The binder covers a stretch of strands and neighbouring loops on a DUF971 domain-containing protein from the Terrabacteria group, a surface that mixes hydrophobic and charged side chains.

Target: MSPISEIVNPIGVELDETARVMRIRWDDGHLGEWRWTDLRRACPCALCAGEGNLPGVVTLETYLTPEQTTMERVKWIGRYALAPIWADGHDTGLFTYLRLREICQCAEHLPSTDDA

Starting antibody Fv: VH: QVQLLESGGKLVKPGGSLRLSCAASGFTFSKHFMIWIRQAPGKGLEWISYILGDNRYAIYADSLMGRFTISRDNAKNSLYLQMNSLRTEDTAVYYCAREKDVFVTPKFVIDIIDHWGQGTLVTVSS VL: DIVMTQSPLSLPVTPGEPASISCRSSQSVVNFNGNNMLEWYLQKPGQSPQLLIYLASNRASGVPDRFSGSGSGTDFTLKISRVEAEDAGVYYCMQSVQTPYTFGGGTKVEIK

Folding the sequences together gives this model.
Amino acid sequence: MSPISEIVNPIGVELDETARVMRIRWDDGHLGEWRWTDLRRACPCALCAGEGNLPGVVTLETYLTPEQTTMERVKWIGRYALAPIWADGHDTGLFTYLRLREICQCAEHLPSTDDA
Amino acid sequence: QVQLLESGGKLVKPGGSLRLSCAASGFTFSKHFMIWIRQAPGKGLEWISYILGDNRYAIYADSLMGRFTISRDNAKNSLYLQMNSLRTEDTAVYYCAREKDVFVTPKFVIDIIDHWGQGTLVTVSS
Amino acid sequence: DIVMTQSPLSLPVTPGEPASISCRSSQSVVNFNGNNMLEWYLQKPGQSPQLLIYLASNRASGVPDRFSGSGSGTDFTLKISRVEAEDAGVYYCMQSVQTPYTFGGGTKVEIK
Repeated sequence: MSPISEIVNPIGVELDETARVMRIRWDDGHLGEWRWTDLRRACPCALCAGEGNLPGVVTLETYLTPEQTTMERVKWIGRYALAPIWADGHDTGLFTYLRLREICQCAEHLPSTDDA
Repeated sequence: QVQLLESGGKLVKPGGSLRLSCAASGFTFSKHFMIWIRQAPGKGLEWISYILGDNRYAIYADSLMGRFTISRDNAKNSLYLQMNSLRTEDTAVYYCAREKDVFVTPKFVIDIIDHWGQGTLVTVSS
Repeated sequence: DIVMTQSPLSLPVTPGEPASISCRSSQSVVNFNGNNMLEWYLQKPGQSPQLLIYLASNRASGVPDRFSGSGSGTDFTLKISRVEAEDAGVYYCMQSVQTPYTFGGGTKVEIK
């Protein structure tokens, strides 16, 4: 099957403070959306996710404060990744465009009202 | 003041290996992304590699991937470039450089290369 | 890869006279926020490059106001309103809109 191997680029990025989501319009026409809380839980940095034999401090059960899940700004990194800058000062989690496409909450997902 | 000091450049034979170091001081090293750039004698500048805040995220020029490895040790304020299978065309002055945050809107930040080290000369010759 | 083309390759200038250096990219260097991802660097003889201008038109800290950058999209210009002896060196433009970052071939400014 032909892989979707071409790297897509954002042509618009929005932080919706009311809905608490980040939205990306991609150059292939797709509209991506991510809840801020879900992005913080998916933070790939060594502290949050763990490294080697050291466990991360963010798990599915970890309580995250409003400051930990409020995305104040986004840093554009190397033109292939975005790094959220959170209200608690955390800024070390880098999300590649590929990773963002993998974890996009696409419209095809059946609603799950209990998870968030 | 901000300082970047490269070391390790020397004469090596084709097929050899060499590890370059860059010692950083005068700023919080772990908060800055780092870059290797080289300049062959009498030639222009060529971007080699980009490393983000830790060793998980590194990007390489396509032609160099597989032979060179960028890494950092944030505890030692040091950046490294491991070069393997060296060729005569790898002869160059190698610079480390840092990036600095710039706000382009209140919500969006980018980086620019704002400071370069002095460079270290690598010569690959039989 | 984005090709960056500078002209002229060599620029002899009498002290006190203006200088102008052109940089053209093979495709737009504008990011999704409308910023021109273009920097200018000066490499003085025997030295490493130093930042002069970022985002096409912003002077870096400590850069004299005789340096100015302009342009957008694919065409950019660095101007020196009155060249001084310490301005001698090779000037490079660089795009940072996409990897690999690419540099122009350089413009050697000589003070006569």

Numbering is sequential along each chain. Binder residues carry VH or VL; all others are the target's. Structures and binding outcomes are computed, not measured, and may be mistaken. Each round edits the incumbent, the best design so far.

Would VH R56→G/K107→N make the binder better? VH R56 touches P44, C45 and A46, while VH K107 contacts L15 and V74 and salt-bridges E17. Probably not; predicted binding is worse. The glycine makes no steady contact, and the asparagine trades E17 for a hydrogen bond to E72's backbone. The smaller side chains may cover too little surface.

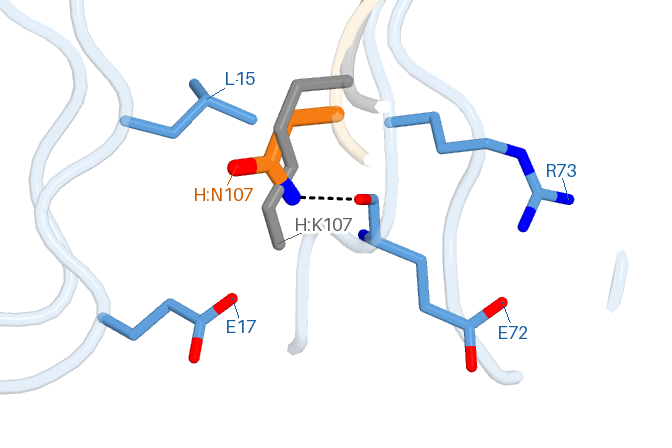
VH K107→N near L15, E17 and E72, with the old side chain gray, the new one orange and target residues blue. In every panel, a dashed line is a polar contact in that particular model; the text counts only contacts that most of the models share.

Is VH G53→K with VL F32→M something I'd regret ordering? VH G53 has no steady contact; VL F32 rests on P10, I11, V13 and W76. No, predicted binding improves, and both edits stay. The lysine salt-bridges D91, though it sits near the like-charged K75. The methionine keeps the ring's contacts and adds L82, perhaps because a flexible chain fits this hydrophobic patch better. Either edit could be responsible.

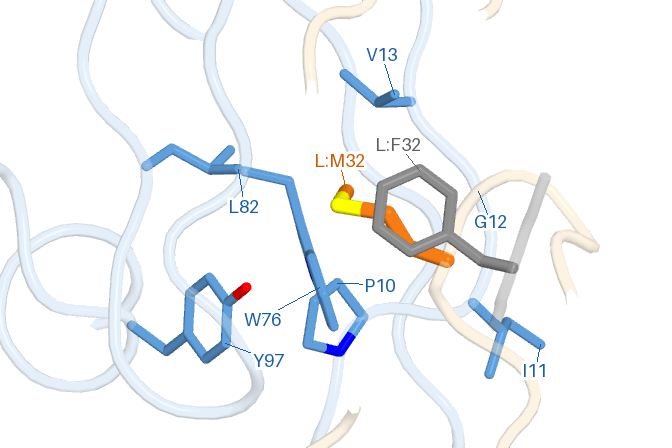
VL F32→M among P10, V13, W76 and L82.

What does VH R56→H with VL M32→P do to binding? The arginine touches P44 through A46, and the methionine spans the patch from P10 to L82. The pair is predicted to impair it. The histidine touches A46 and hydrogen-bonds E51, while the proline retains only P10 and W76. Poorer filling of the patch is a plausible cause.

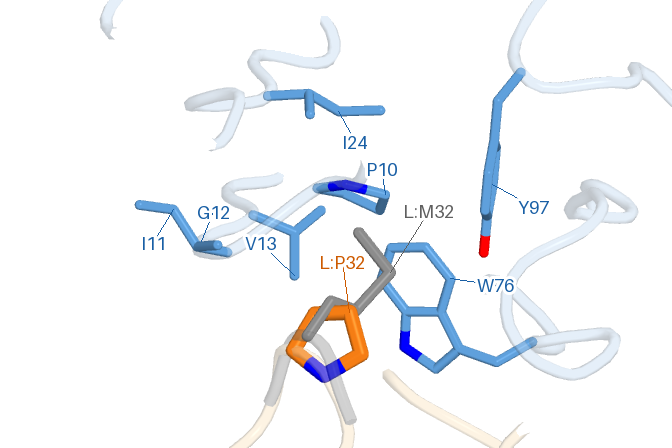
VL M32→P among P10, I11, V13 and W76.

Were the binder to carry VH R56→V with VL M32→A, replacing the same arginine by C45 and methionine by L82, how would it fare? Likely worse than the incumbent, by prediction. The valine touches only A46, and the alanine loses V13 and L82, again suggesting that the patch needs a longer side chain.

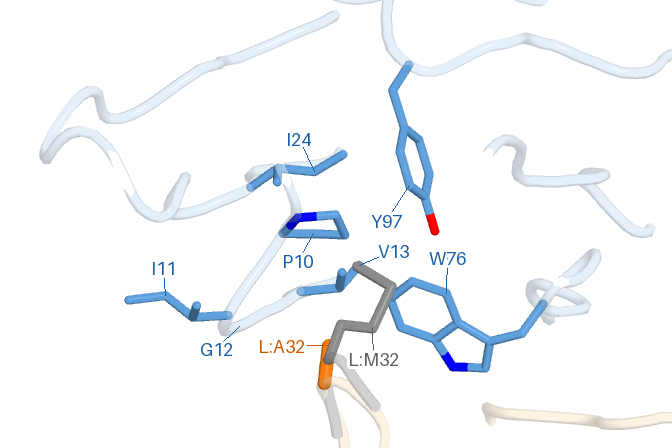
VL M32→A among P10, I11, V13 and W76.

Does VH L52→H/I110→V strengthen the binder's hold? The leucine lies against L94, the isoleucine against W76. No, modelled binding weakens. The valine keeps W76, but the histidine only grazes D91 and T92, and VH F33 loses I77. A polar ring may suit this hydrophobic spot poorly.

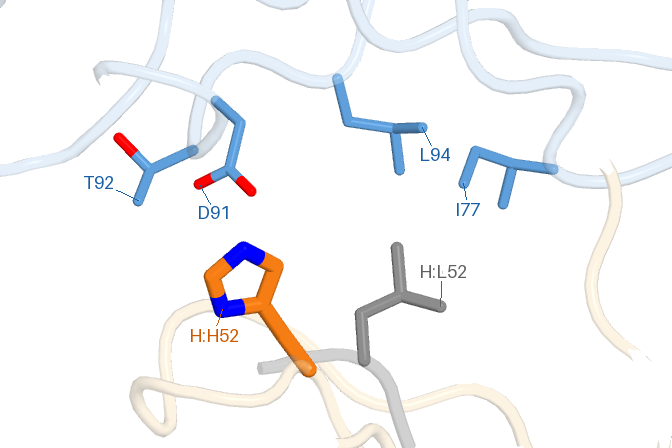
VH L52→H near I77, D91, T92 and L94.

Would VH R56→E/Y57→H/K107→Y make the binder better? The arginine contacts P44 through A46, the tyrosine L94, and the lysine L15, E17 and V74. Probably, yes: predicted binding improves, and all three carry forward. VH Y107 lies along E14 and L15, keeping the backbone bond to V74. VH H57 retains L94, and VL M32 gains Y97. The new packing may outweigh both the lost salt bridge and VH E56's closeness to the like-charged E51.

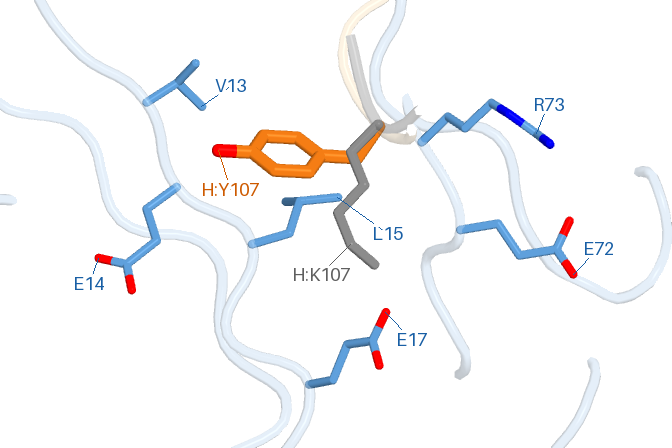
VH K107→Y beside E14, L15 and E17.

Would I regret ordering VH F103→E with VL N33→F? The phenylalanine leans on R73, and the asparagine just brushes V13. No, computed binding improves, giving a new incumbent. The glutamate salt-bridges R73, while the new ring settles against V13 and W76. Both plausibly help, matching charge to opposite charge and ring to hydrophobic surface.

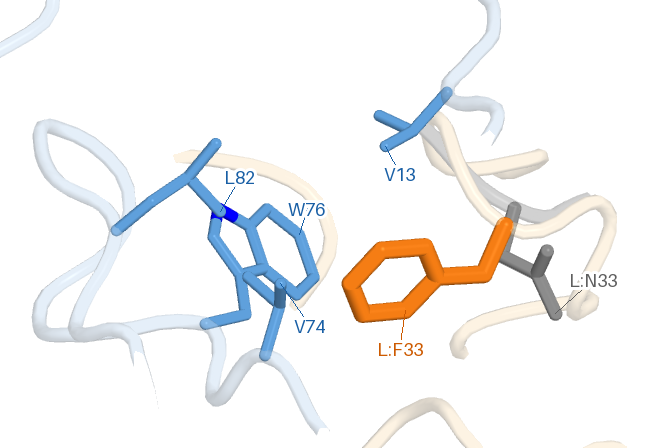
VL N33→F near V13, V74, W76 and L82.

What happens to binding with VH D101→G and VL M32→Y? The aspartate salt-bridges K75; the methionine fills its patch and shares a backbone hydrogen bond with V13. Predicted binding falls sharply. The salt bridge disappears, and the tyrosine touches only N9, perhaps too bulky for the methionine's place.

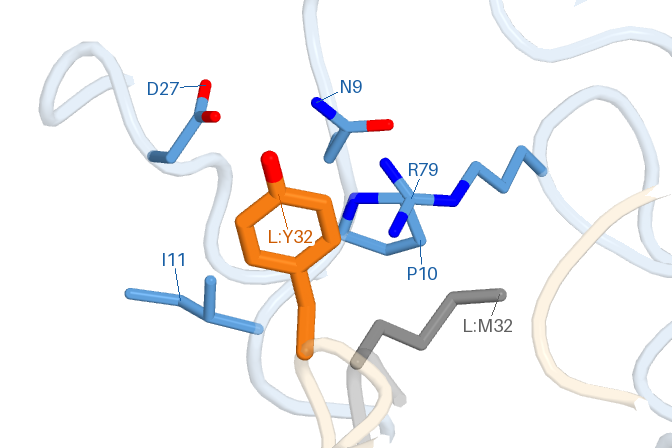
VL M32→Y near N9, P10 and I11, with the old binder laid onto the new pose.

How would the binder fare with VH D101→L/E103→K? These acids pair with K75 and R73, respectively. It is predicted to fare far worse than the incumbent. No reliable bound arrangement emerges, so new contacts cannot be read. Removing two acids and adding a positive charge beside basic target residues is the likely trouble.

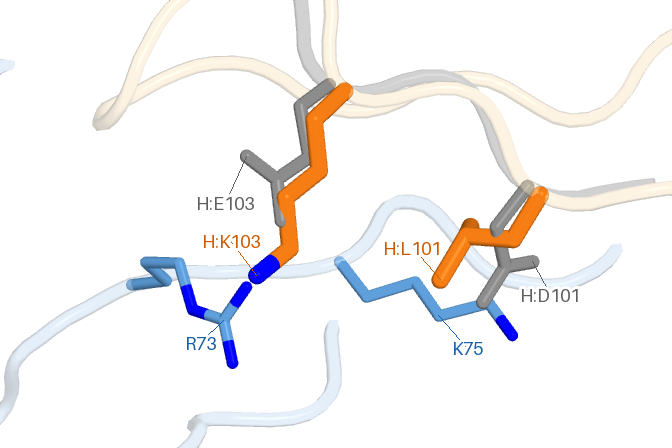
VH D101→L/E103→K near R73 and K75, with the variant laid onto the earlier design's pose.

Does VH F108→Y/I110→V with VL M32→I tighten the hold? VH F108 touches V13 and L15, VH I110 touches W76, and the methionine reaches L82 and Y97. No, the modelled hold loosens. The tyrosine hydrogen-bonds V13's backbone but leaves L15, the valine scarcely meets W76, and VL I32 misses L82 and Y97. Lost packing probably outweighs the added bond.

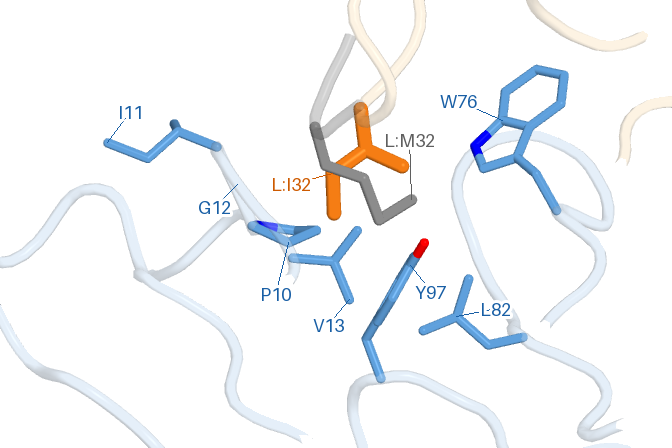
VL M32→I among V13, W76, L82 and Y97.

Would VL M32→P/Y101→W improve the binder? The methionine occupies the hydrophobic patch, and the tyrosine lies against R79 and hydrogen-bonds it. Probably not; the prediction is worse. The proline keeps the V13 backbone bond but loses L82 and Y97, while the tryptophan finds no steady partner. Either loss could explain the drop.

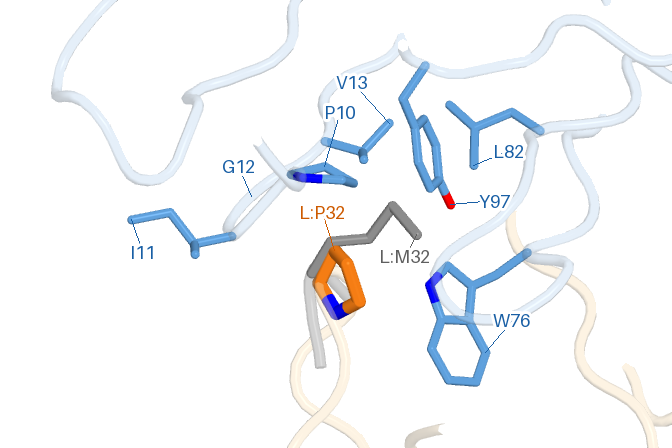
VL M32→P among P10, V13, L82 and Y97.

Is VH Y50→P/I59→R an order I'd regret? The tyrosine sits against G78, the isoleucine against Y80. Probably; expected binding gets much worse. Neither replacement holds a contact, the binder shifts, and VL M32 loses L82 and Y97. Proline may distort the backbone supporting this part of the site.

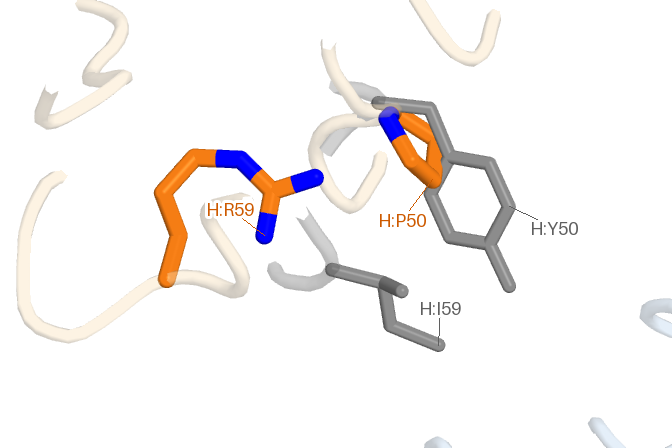
VH Y50→P/I59→R, with the old binder laid onto the new pose and no target residue close enough to draw.

What does VH F33→K/L52→I do to binding? Both original residues touch I77, and the ring also meets K75. The edits impair computed binding. The lysine merely skims I77, as the isoleucine does I77 and L94. The likely cost is thinner hydrophobic cover over I77.

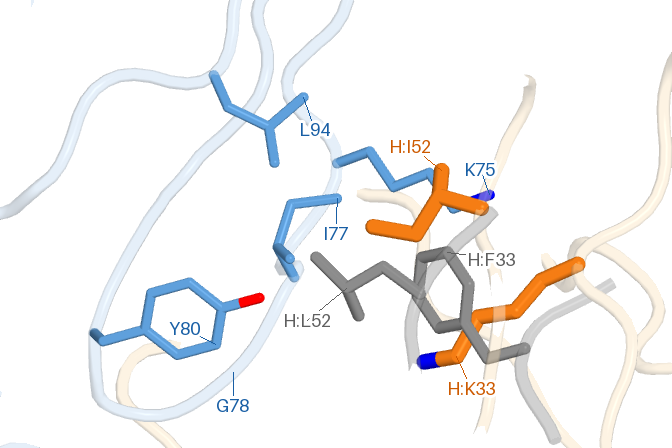
VH F33→K/L52→I near K75, I77 and L94.

Were the binder to carry VH F108→V with VL N31→D/F33→D, how would it compare? VH F108 touches V13 and L15; both VL residues touch W76, and VL F33 also meets V13. Likely far worse than the incumbent, by prediction. The valine contacts W76 and VL D33 hydrogen-bonds it, but VL D31 has no stable contact and VH V109 loses its backbone bond to W76. Removing rings and adding acids probably disrupts this hydrophobic cluster.

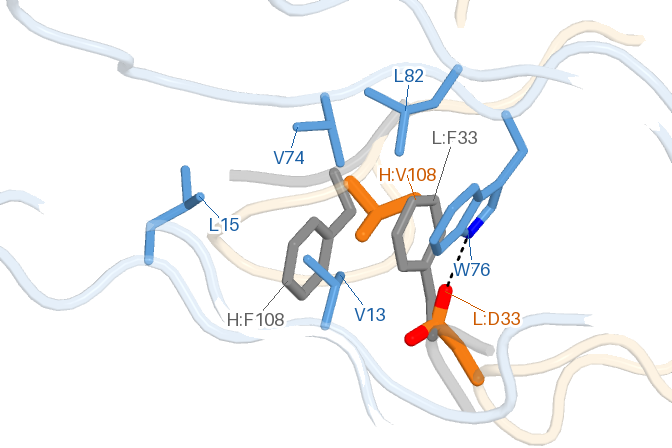
VH F108→V and VL F33→D near V13, L15 and W76.

The best design comes from round seven and is predicted to bind far better than the start. It carries VH G53→K/R56→E/Y57→H/F103→E/K107→Y and VL F32→M/N33→F.

Final design: VH: QVQLLESGGKLVKPGGSLRLSCAASGFTFSKHFMIWIRQAPGKGLEWISYILKDNEHAIYADSLMGRFTISRDNAKNSLYLQMNSLRTEDTAVYYCAREKDVEVTPYFVIDIIDHWGQGTLVTVSS VL: DIVMTQSPLSLPVTPGEPASISCRSSQSVVNMFGNNMLEWYLQKPGQSPQLLIYLASNRASGVPDRFSGSGSGTDFTLKISRVEAEDAGVYYCMQSVQTPYTFGGGTKVEIK

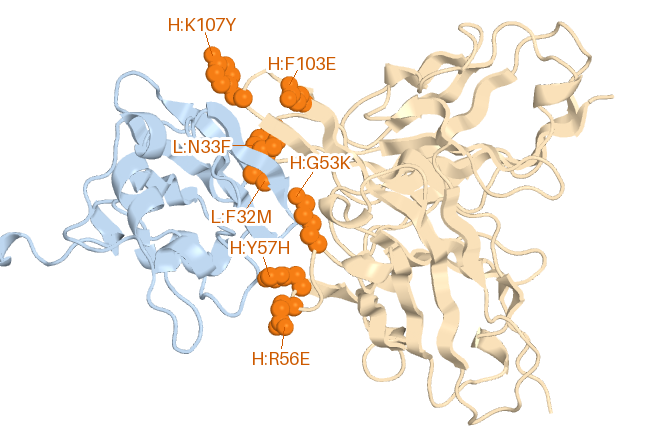
The final complex, with the target pale blue, the binder pale orange and side chains changed from the start as orange spheres.

The predictions favor hydrophobic cover around V13 and W76, supplied by rings at VH 108 and VL 33, isoleucine at VH 110, and a long, flexible methionine at VL 32. Alongside these, VH Y107 and VH V109 pair backbone to backbone with the strand carrying V74 and W76.

They also favor acids at VH 101, VH 103 and VH 111, facing K75, R73 and R79, with VL Y101 hydrogen-bonding R79. VH F33, VH Y50, VH L52 and VH I59 provide aromatic and aliphatic contact with I77, G78 and Y80. Arginine at VH 56 and the salt bridge to E17 appear dispensable.

They disfavor short, branched or bulky replacements for VL M32, charge in place of hydrophobic contacts, and loss of the acids facing K75 and R73. Because every round combines edits, each single-position preference remains an inference.